Engineer: The target is MGME1 from Nostoc, with this sequence: MCPEASRPYWESIQPVLEQIDTVRLVEGSVFHHDLSYSGKVDCIASYQGIPCICEWKTADKPKGSIEHLYEHPLQLTAYIGAANEYYRDYGIQLKHALLVVAIPEMPAEVFWFESTVIKDYWEQWEKRVAEYWQRRSVWG

The starting nanobody, numbered sequentially rather than by an antibody scheme, is: QVQLQESGGGLVQPGGSLRLSCAASGDTIGFYSLGWYRQSPGKQRELVATISAFGLIKHVYSVKGRFTISRENAKNAWYLQMNSLKPEDTGVYYCHARDLFGDESWGQGTQVTVSS

Co-folded model of the target and the binder:
Amino acid sequence: MCPEASRPYWESIQPVLEQIDTVRLVEGSVFHHDLSYSGKVDCIASYQGIPCICEWKTADKPKGSIEHLYEHPLQLTAYIGAANEYYRDYGIQLKHALLVVAIPEMPAEVFWFESTVIKDYWEQWEKRVAEYWQRRSVWG
Amino acid sequence: QVQLQESGGGLVQPGGSLRLSCAASGDTIGFYSLGWYRQSPGKQRELVATISAFGLIKHVYSVKGRFTISRENAKNAWYLQMNSLKPEDTGVYYCHARDLFGDESWGQGTQVTVSS
Repeated sequence: MCPEASRPYWESIQPVLEQIDTVRLVEGSVFHHDLSYSGKVDCIASYQGIPCICEWKTADKPKGSIEHLYEHPLQLTAYIGAANEYYRDYGIQLKHALLVVAIPEMPAEVFWFESTVIKDYWEQWEKRVAEYWQRRSVWG
Repeated sequence: QVQLQESGGGLVQPGGSLRLSCAASGDTIGFYSLGWYRQSPGKQRELVATISAFGLIKHVYSVKGRFTISRENAKNAWYLQMNSLKPEDTGVYYCHARDLFGDESWGQGTQVTVSS
């Protein structure tokens, strides 16, 4: 049972949860060995039949647009790259992401990331990783 | 889908040098992670070096300081400069490209033989 304070968030996301199947990973670790980063994903599953990373957030009000997600699209993209490398031998190949924002007393706000958008964010992610390793080389 | 062709292999004496090239066609390589792998007879294919789209380089320890990977996106190609070659470097060298979705392409392989 959810705590009373979290009930409005559960009710917000429940219709989206009904469209998720084929759960393959819950709160699982992902690694990208070539680029030396890692993370923990909320879920790998299918949304409306399409394999994806699924991540859950809460908010007081709708985000309204992808620009108001700040670093979340970049993080989701990093997770896709890591999951595809780390779980390659387990038949996982992801090209999409789902970000679900639970909002009290409202239906959840759903952000579906097409593979072309993911590819654009991957360029940004690789640049950030390259800058990180350049700084580590200088420092040590 | 990108297609890959290696060149530059051959027979060389210990201590010698070779430069392998990989030419790509069918797509541009700008956003690919690029690499070189090698396979000795009776052994599994092993990573030699990788270079990311933004120049992050990794080498297997046994070739560090002797081999240098580089990429030339304008020519749709990348290279492996192999110096101070040893008999244990003998094998078939494969170029490799992978995008973030895990789609991979491999070359046909080029033989490198290090012996006196």

Analyst: Every structure here, and every verdict on binding, is computed rather than measured.

Engineer: What does Phe101Tyr do in the nanobody's CDR3?

Analyst: Phe101 rests against the target's Lys95, Ser115 and Ile118, and makes a backbone hydrogen bond to Gln93. Tyrosine gives a poorer predicted binder, with no reliable docking. The site may lack room or a partner for the added hydroxyl.

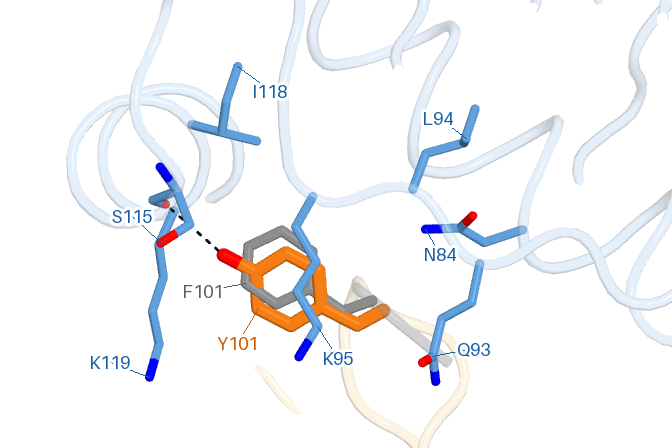
Phe101Tyr near the target's Lys95, Ser115 and Ile118, with the old side chain gray, the new one orange and target residues blue. Here and below, any dashes link polar atoms that lie close in one sampled model; the description keeps to bonds found in a majority of the models.

Engineer: And Phe54Asp, in CDR2?

Analyst: Phe54 lies along the target's Glu123, Glu126 and Lys127. The mutation is predicted to impair binding, and the binder's placement becomes uncertain. Aspartate probably suffers from losing nonpolar surface and bringing negative charge near glutamates.

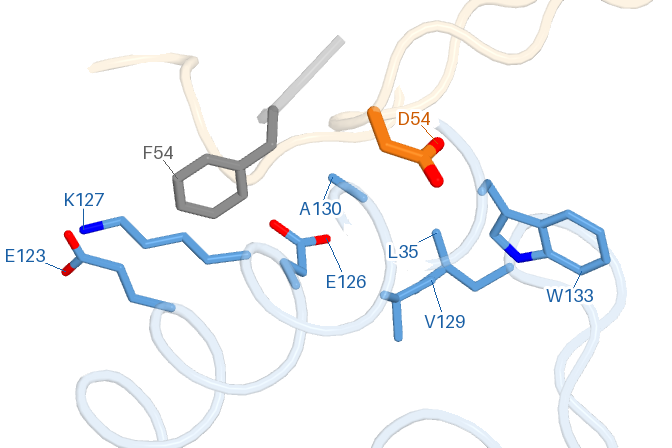
Phe54Asp with the target's Glu123, Glu126 and Lys127.

Engineer: What about Phe54Ile?

Analyst: It replaces the same ring on that charged stretch of helix. This ranks higher and becomes the working design. Isoleucine sits against the target's Leu35, Val129, Ala130 and Trp133, a hydrophobic patch that plausibly suits a compact, branched side chain.

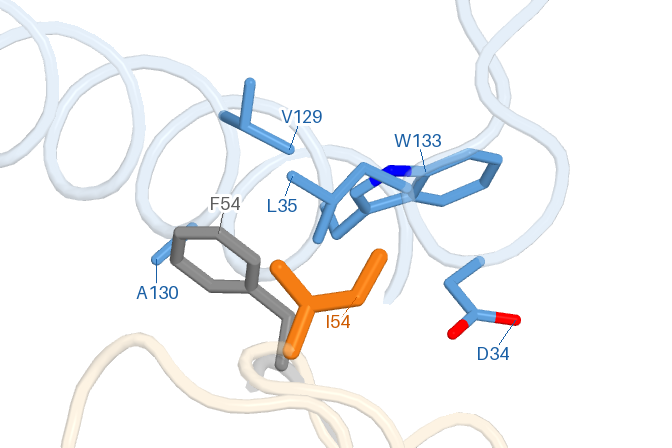
Phe54Ile by the target's Leu35, Val129, Ala130 and Trp133, with the old binder laid onto the new pose.

Engineer: How does Ser52Pro fare?

Analyst: Ser52, in CDR2, touches the target's Asp34. Proline ranks lower than the working design. It keeps no steady contact, and the binder's Ile54 gains the target's Glu126 but loses Trp133. The rigid ring may bend the loop away from the hydrophobic patch.

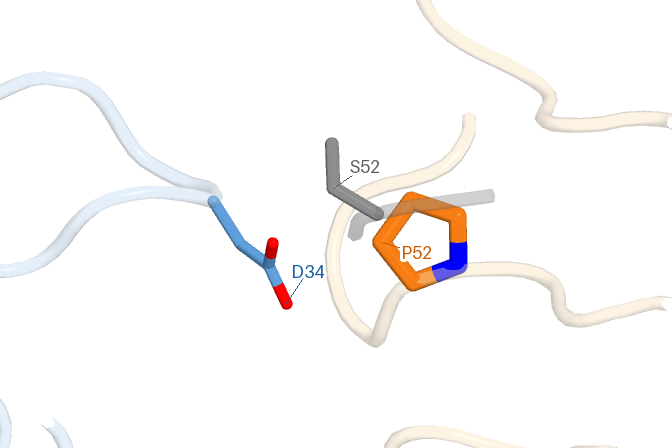
Ser52Pro beside the target's Asp34.

Engineer: What happens with Asp27Leu/Ser52Ala/Arg98Lys/Phe101Ile?

Analyst: Asp27 in CDR1 forms a salt bridge with the target's Lys119, and Ser52 meets Asp34. In CDR3, Arg98 sits near the target's like-charged Arg88, and Phe101 fills its site by Ile118. The combination is a far poorer predicted binder, with no dependable pose. Losing the salt bridge or the ring could matter, but this round cannot separate the causes.

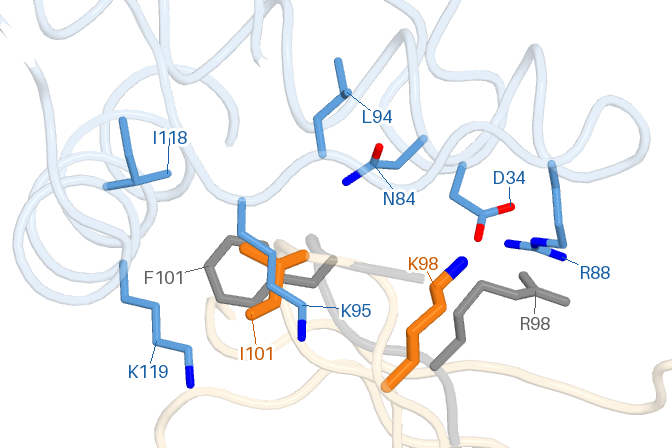
Phe101Ile and Arg98Lys among the target's Asp34, Arg88, Lys95 and Ile118.

Engineer: And Leu100Met, in CDR3?

Analyst: Leu100 leans on the target's Trp122 and makes a backbone hydrogen bond to Asn84. Predicted binding is about unchanged, so leucine stays. Methionine keeps both contacts and reaches the target's Ile80 and Ile118. The binder's Arg98 gains a salt bridge to Asp34, while its Phe31 loses Trp122, so gains and losses may cancel.

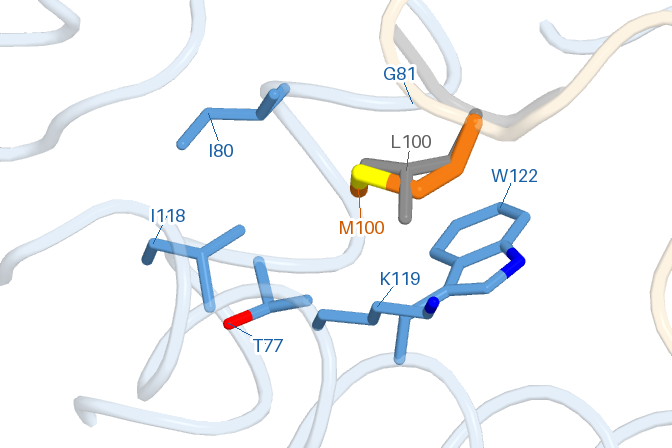
Leu100Met with the target's Ile80, Ile118 and Trp122.

Engineer: What does Ser33Pro change?

Analyst: Ser33, in CDR1, hydrogen-bonds to the target's Asp34. The variant ranks about level and is not adopted. Proline only grazes Asp34, suggesting that this hydrogen bond contributes little.

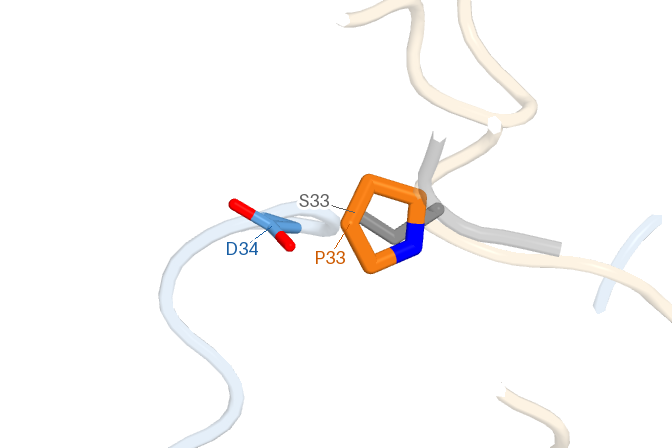
Ser33Pro next to the target's Asp34.

Engineer: How about Ser33Lys/Ile54Thr/Leu56His/Phe101Ile?

Analyst: Ser33 has that bond to Asp34, Ile54 covers the hydrophobic patch, Leu56 in CDR2 brushes the target's Asp34 and Ser36, and Phe101 adjoins Ile118. Together the mutations are predicted to impair binding severely, and no trustworthy complex emerges. Two hydrophobic contacts are altered at once, a plausible cause, though no single mutation can be blamed.

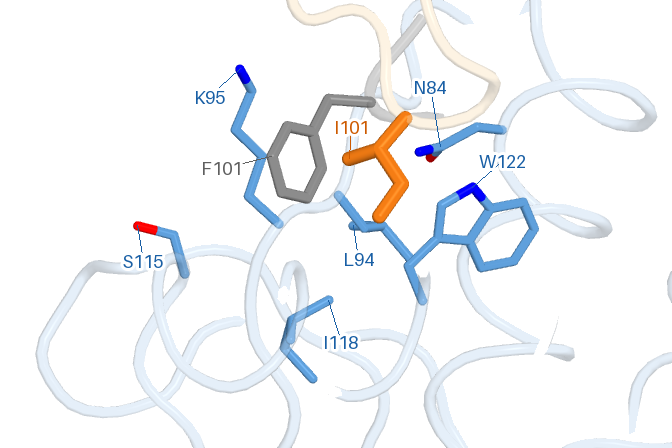
Phe101Ile near the target's Lys95, Ser115 and Ile118.

Engineer: What does Phe101Val do alone?

Analyst: It removes the ring lying against the target's Lys95, Ser115 and Ile118. The design ranks far lower and has no settled pose. Valine is hydrophobic but probably too short to fill that space.

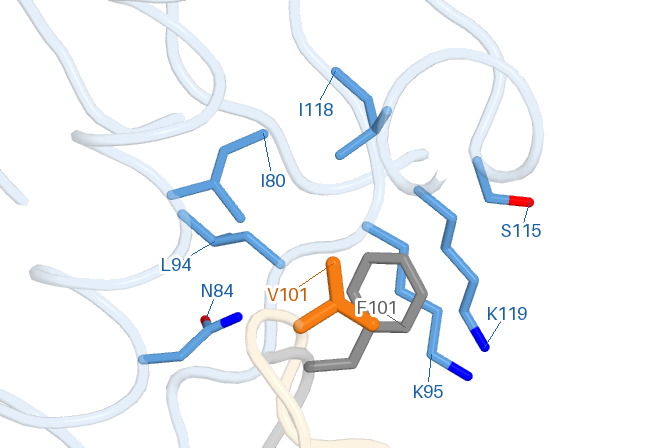
Phe101Val with the target's Ile80, Lys95, Ser115 and Ile118.

Engineer: And Phe101Ser?

Analyst: The same ring contacts are at stake. Serine makes a much poorer predicted binder, again without convincing docking. Since tyrosine and valine also lose ground, the site seems to need both phenylalanine's size and its wholly nonpolar ring.

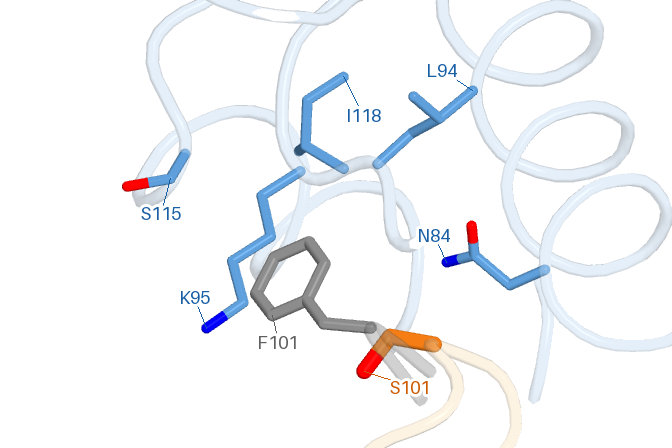
Phe101Ser by the target's Lys95, Ser115 and Ile118.

Engineer: What about its neighbor, with Gly102Asp?

Analyst: Gly102 only skims the target's Asn84 and Gln93. Aspartate is predicted to improve binding and joins the working design. It lies against the target's Arg88 and forms a salt bridge with it, likely exploiting a charge that glycine cannot engage.

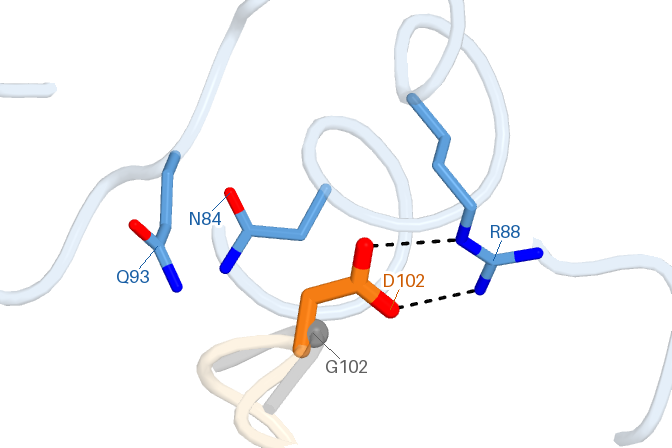
Gly102Asp with the target's Asn84, Arg88 and Gln93.

Engineer: How does Ile29Val fare in CDR1?

Analyst: Ile29 has no consistent contact with the target. Valine gives a far better predicted binder and is carried forward. It touches the target's Lys119, while the binder's Tyr32 now meets His32 and Asp34 and hydrogen-bonds to Arg88. The smaller side chain may let the whole loop settle against the target.

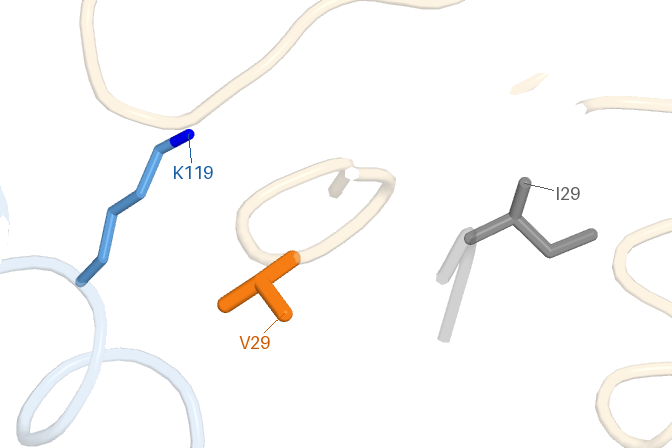
Ile29Val beside the target's Lys119, with the old binder laid onto the new pose.

Engineer: And Ala53Ser, in CDR2?

Analyst: Ala53 rests on the target's Glu126. The ranking hardly moves, and alanine stays. Serine hydrogen-bonds to Glu126, but the binder's Ser52 loses its hold on Asp34 and Ile54 loses Trp133, which may offset the new bond.

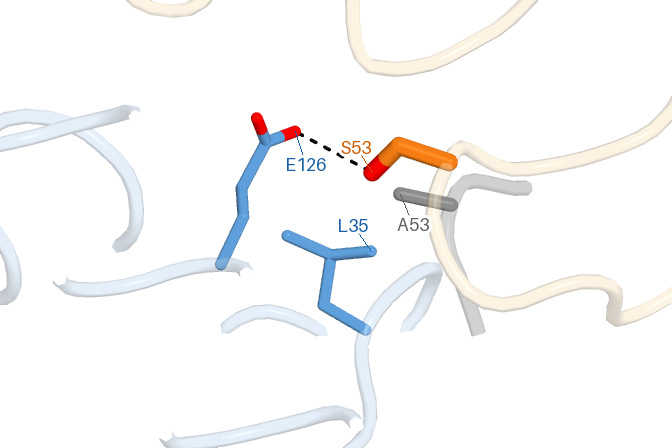
Ala53Ser near the target's Leu35 and Glu126.

Engineer: What does Gly30Ile do?

Analyst: Gly30, in CDR1, makes slight contact with the target's Trp122. The variant is a comparable predicted binder and is not kept. Isoleucine lies against Trp122 and Glu123, and the binder's Asp102 gains the target's Asn84. However, its Asp27 and Val29 both lose Lys119, so this looks like an even trade.

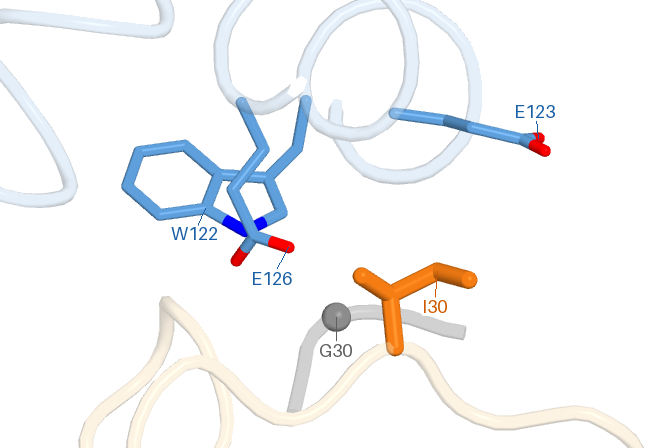
Gly30Ile with the target's Trp122, Glu123 and Glu126.

Engineer: What comes of Phe31Ile/Ser52Thr/Leu56Arg/Leu100Val?

Analyst: Phe31 in CDR1 grazes the target's Glu126. Ser52 and Leu56 touch Asp34, with Ser52 also hydrogen-bonding to its backbone, and Leu100 holds Asn84 and Trp122. The set ranks higher and becomes the working design.

Arg56 hydrogen-bonds to the backbone of the target's His33, Val100 keeps leucine's contacts, and Ile31 and Thr52 touch only lightly. Elsewhere, the binder's Gly30 makes a backbone hydrogen bond to Glu123 and its framework Lys75 forms salt bridges with Glu123 and Glu126, although Tyr32 loses its bond to Arg88. The new polar contacts may explain the gain, but no one mutation can take the credit.

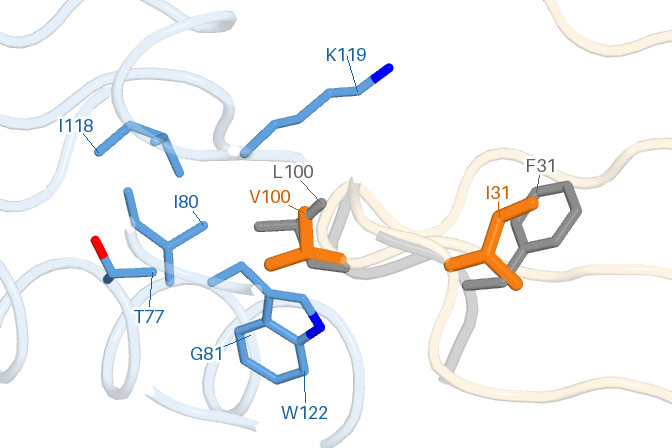
Leu100Val and Phe31Ile near the target's Ile80, Ile118 and Trp122.

Engineer: And Ile54Arg?

Analyst: Ile54 sits on the target's Leu35, Val129, Ala130 and Trp133. Arginine is predicted to impair binding greatly, so isoleucine stays. It still touches Leu35 and Trp133 and hydrogen-bonds to Ser36, but gives up Val129 and Ala130. The binder's Gly30 gains a backbone bond to Trp122, while Arg56 loses His33 and Lys75 loses its salt bridges. A long, charged side chain probably fits this patch badly and shifts its neighbors.

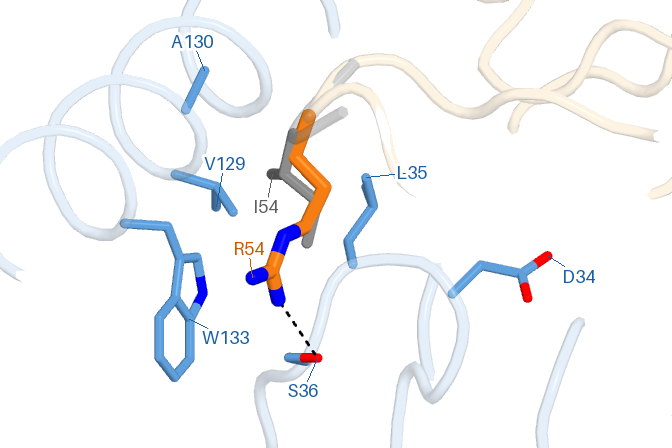
Ile54Arg with the target's Leu35, Ser36, Val129, Ala130 and Trp133.

Engineer: Which design is best overall?

Analyst: The one carrying Ile29Val/Phe31Ile/Ser52Thr/Phe54Ile/Leu56Arg/Leu100Val/Gly102Asp. It is a far better predicted binder than the start, with a confidently modelled interface. Its sequence is: QVQLQESGGGLVQPGGSLRLSCAASGDTVGIYSLGWYRQSPGKQRELVATITAIGRIKHVYSVKGRFTISRENAKNAWYLQMNSLKPEDTGVYYCHARDVFDDESWGQGTQVTVSS

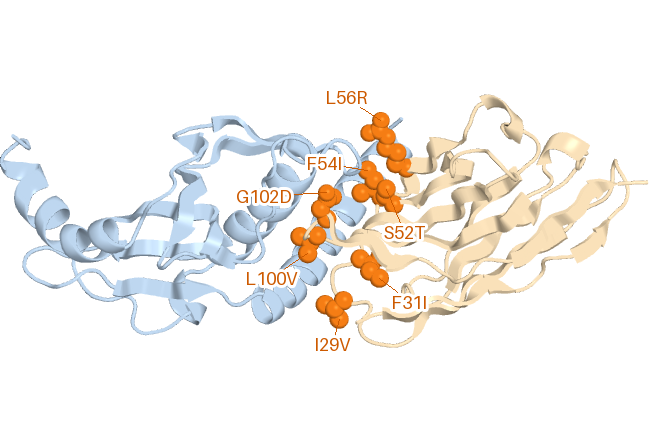
The whole final complex, with the target pale blue, the binder pale orange and side chains that differ from the start as orange spheres.

Engineer: So what does this target want from a binder?

Analyst: The predictions favor two hydrophobic anchors. One is phenylalanine at binder position 101, among the target's Ile80, Lys95, Ser115, Ile118 and Lys119. The other is a compact nonpolar residue at 54, isoleucine being the best tried, on Leu35, Val129, Ala130 and Trp133. Position 100 appears to accept various nonpolar side chains against Trp122, and valine at 29 is favored, with the binder's Tyr32 lying against the target's His32 and Asp34.

Around these, the predictions favor complementary charges. The binder's Asp27, Asp102 and Asp103 pair with the target's Lys119, Arg88 and Lys95 respectively, while its Lys58 meets Asp34 and its Lys75 meets Glu123 and Glu126. Of these pairings, only that of Asp102 is tested by a single mutation.

They disfavor replacing Phe101, putting either charge at 54, or placing proline at 52. Extra contacts at 30, 53 or 100 bring no predicted gain when existing ones are lost in exchange.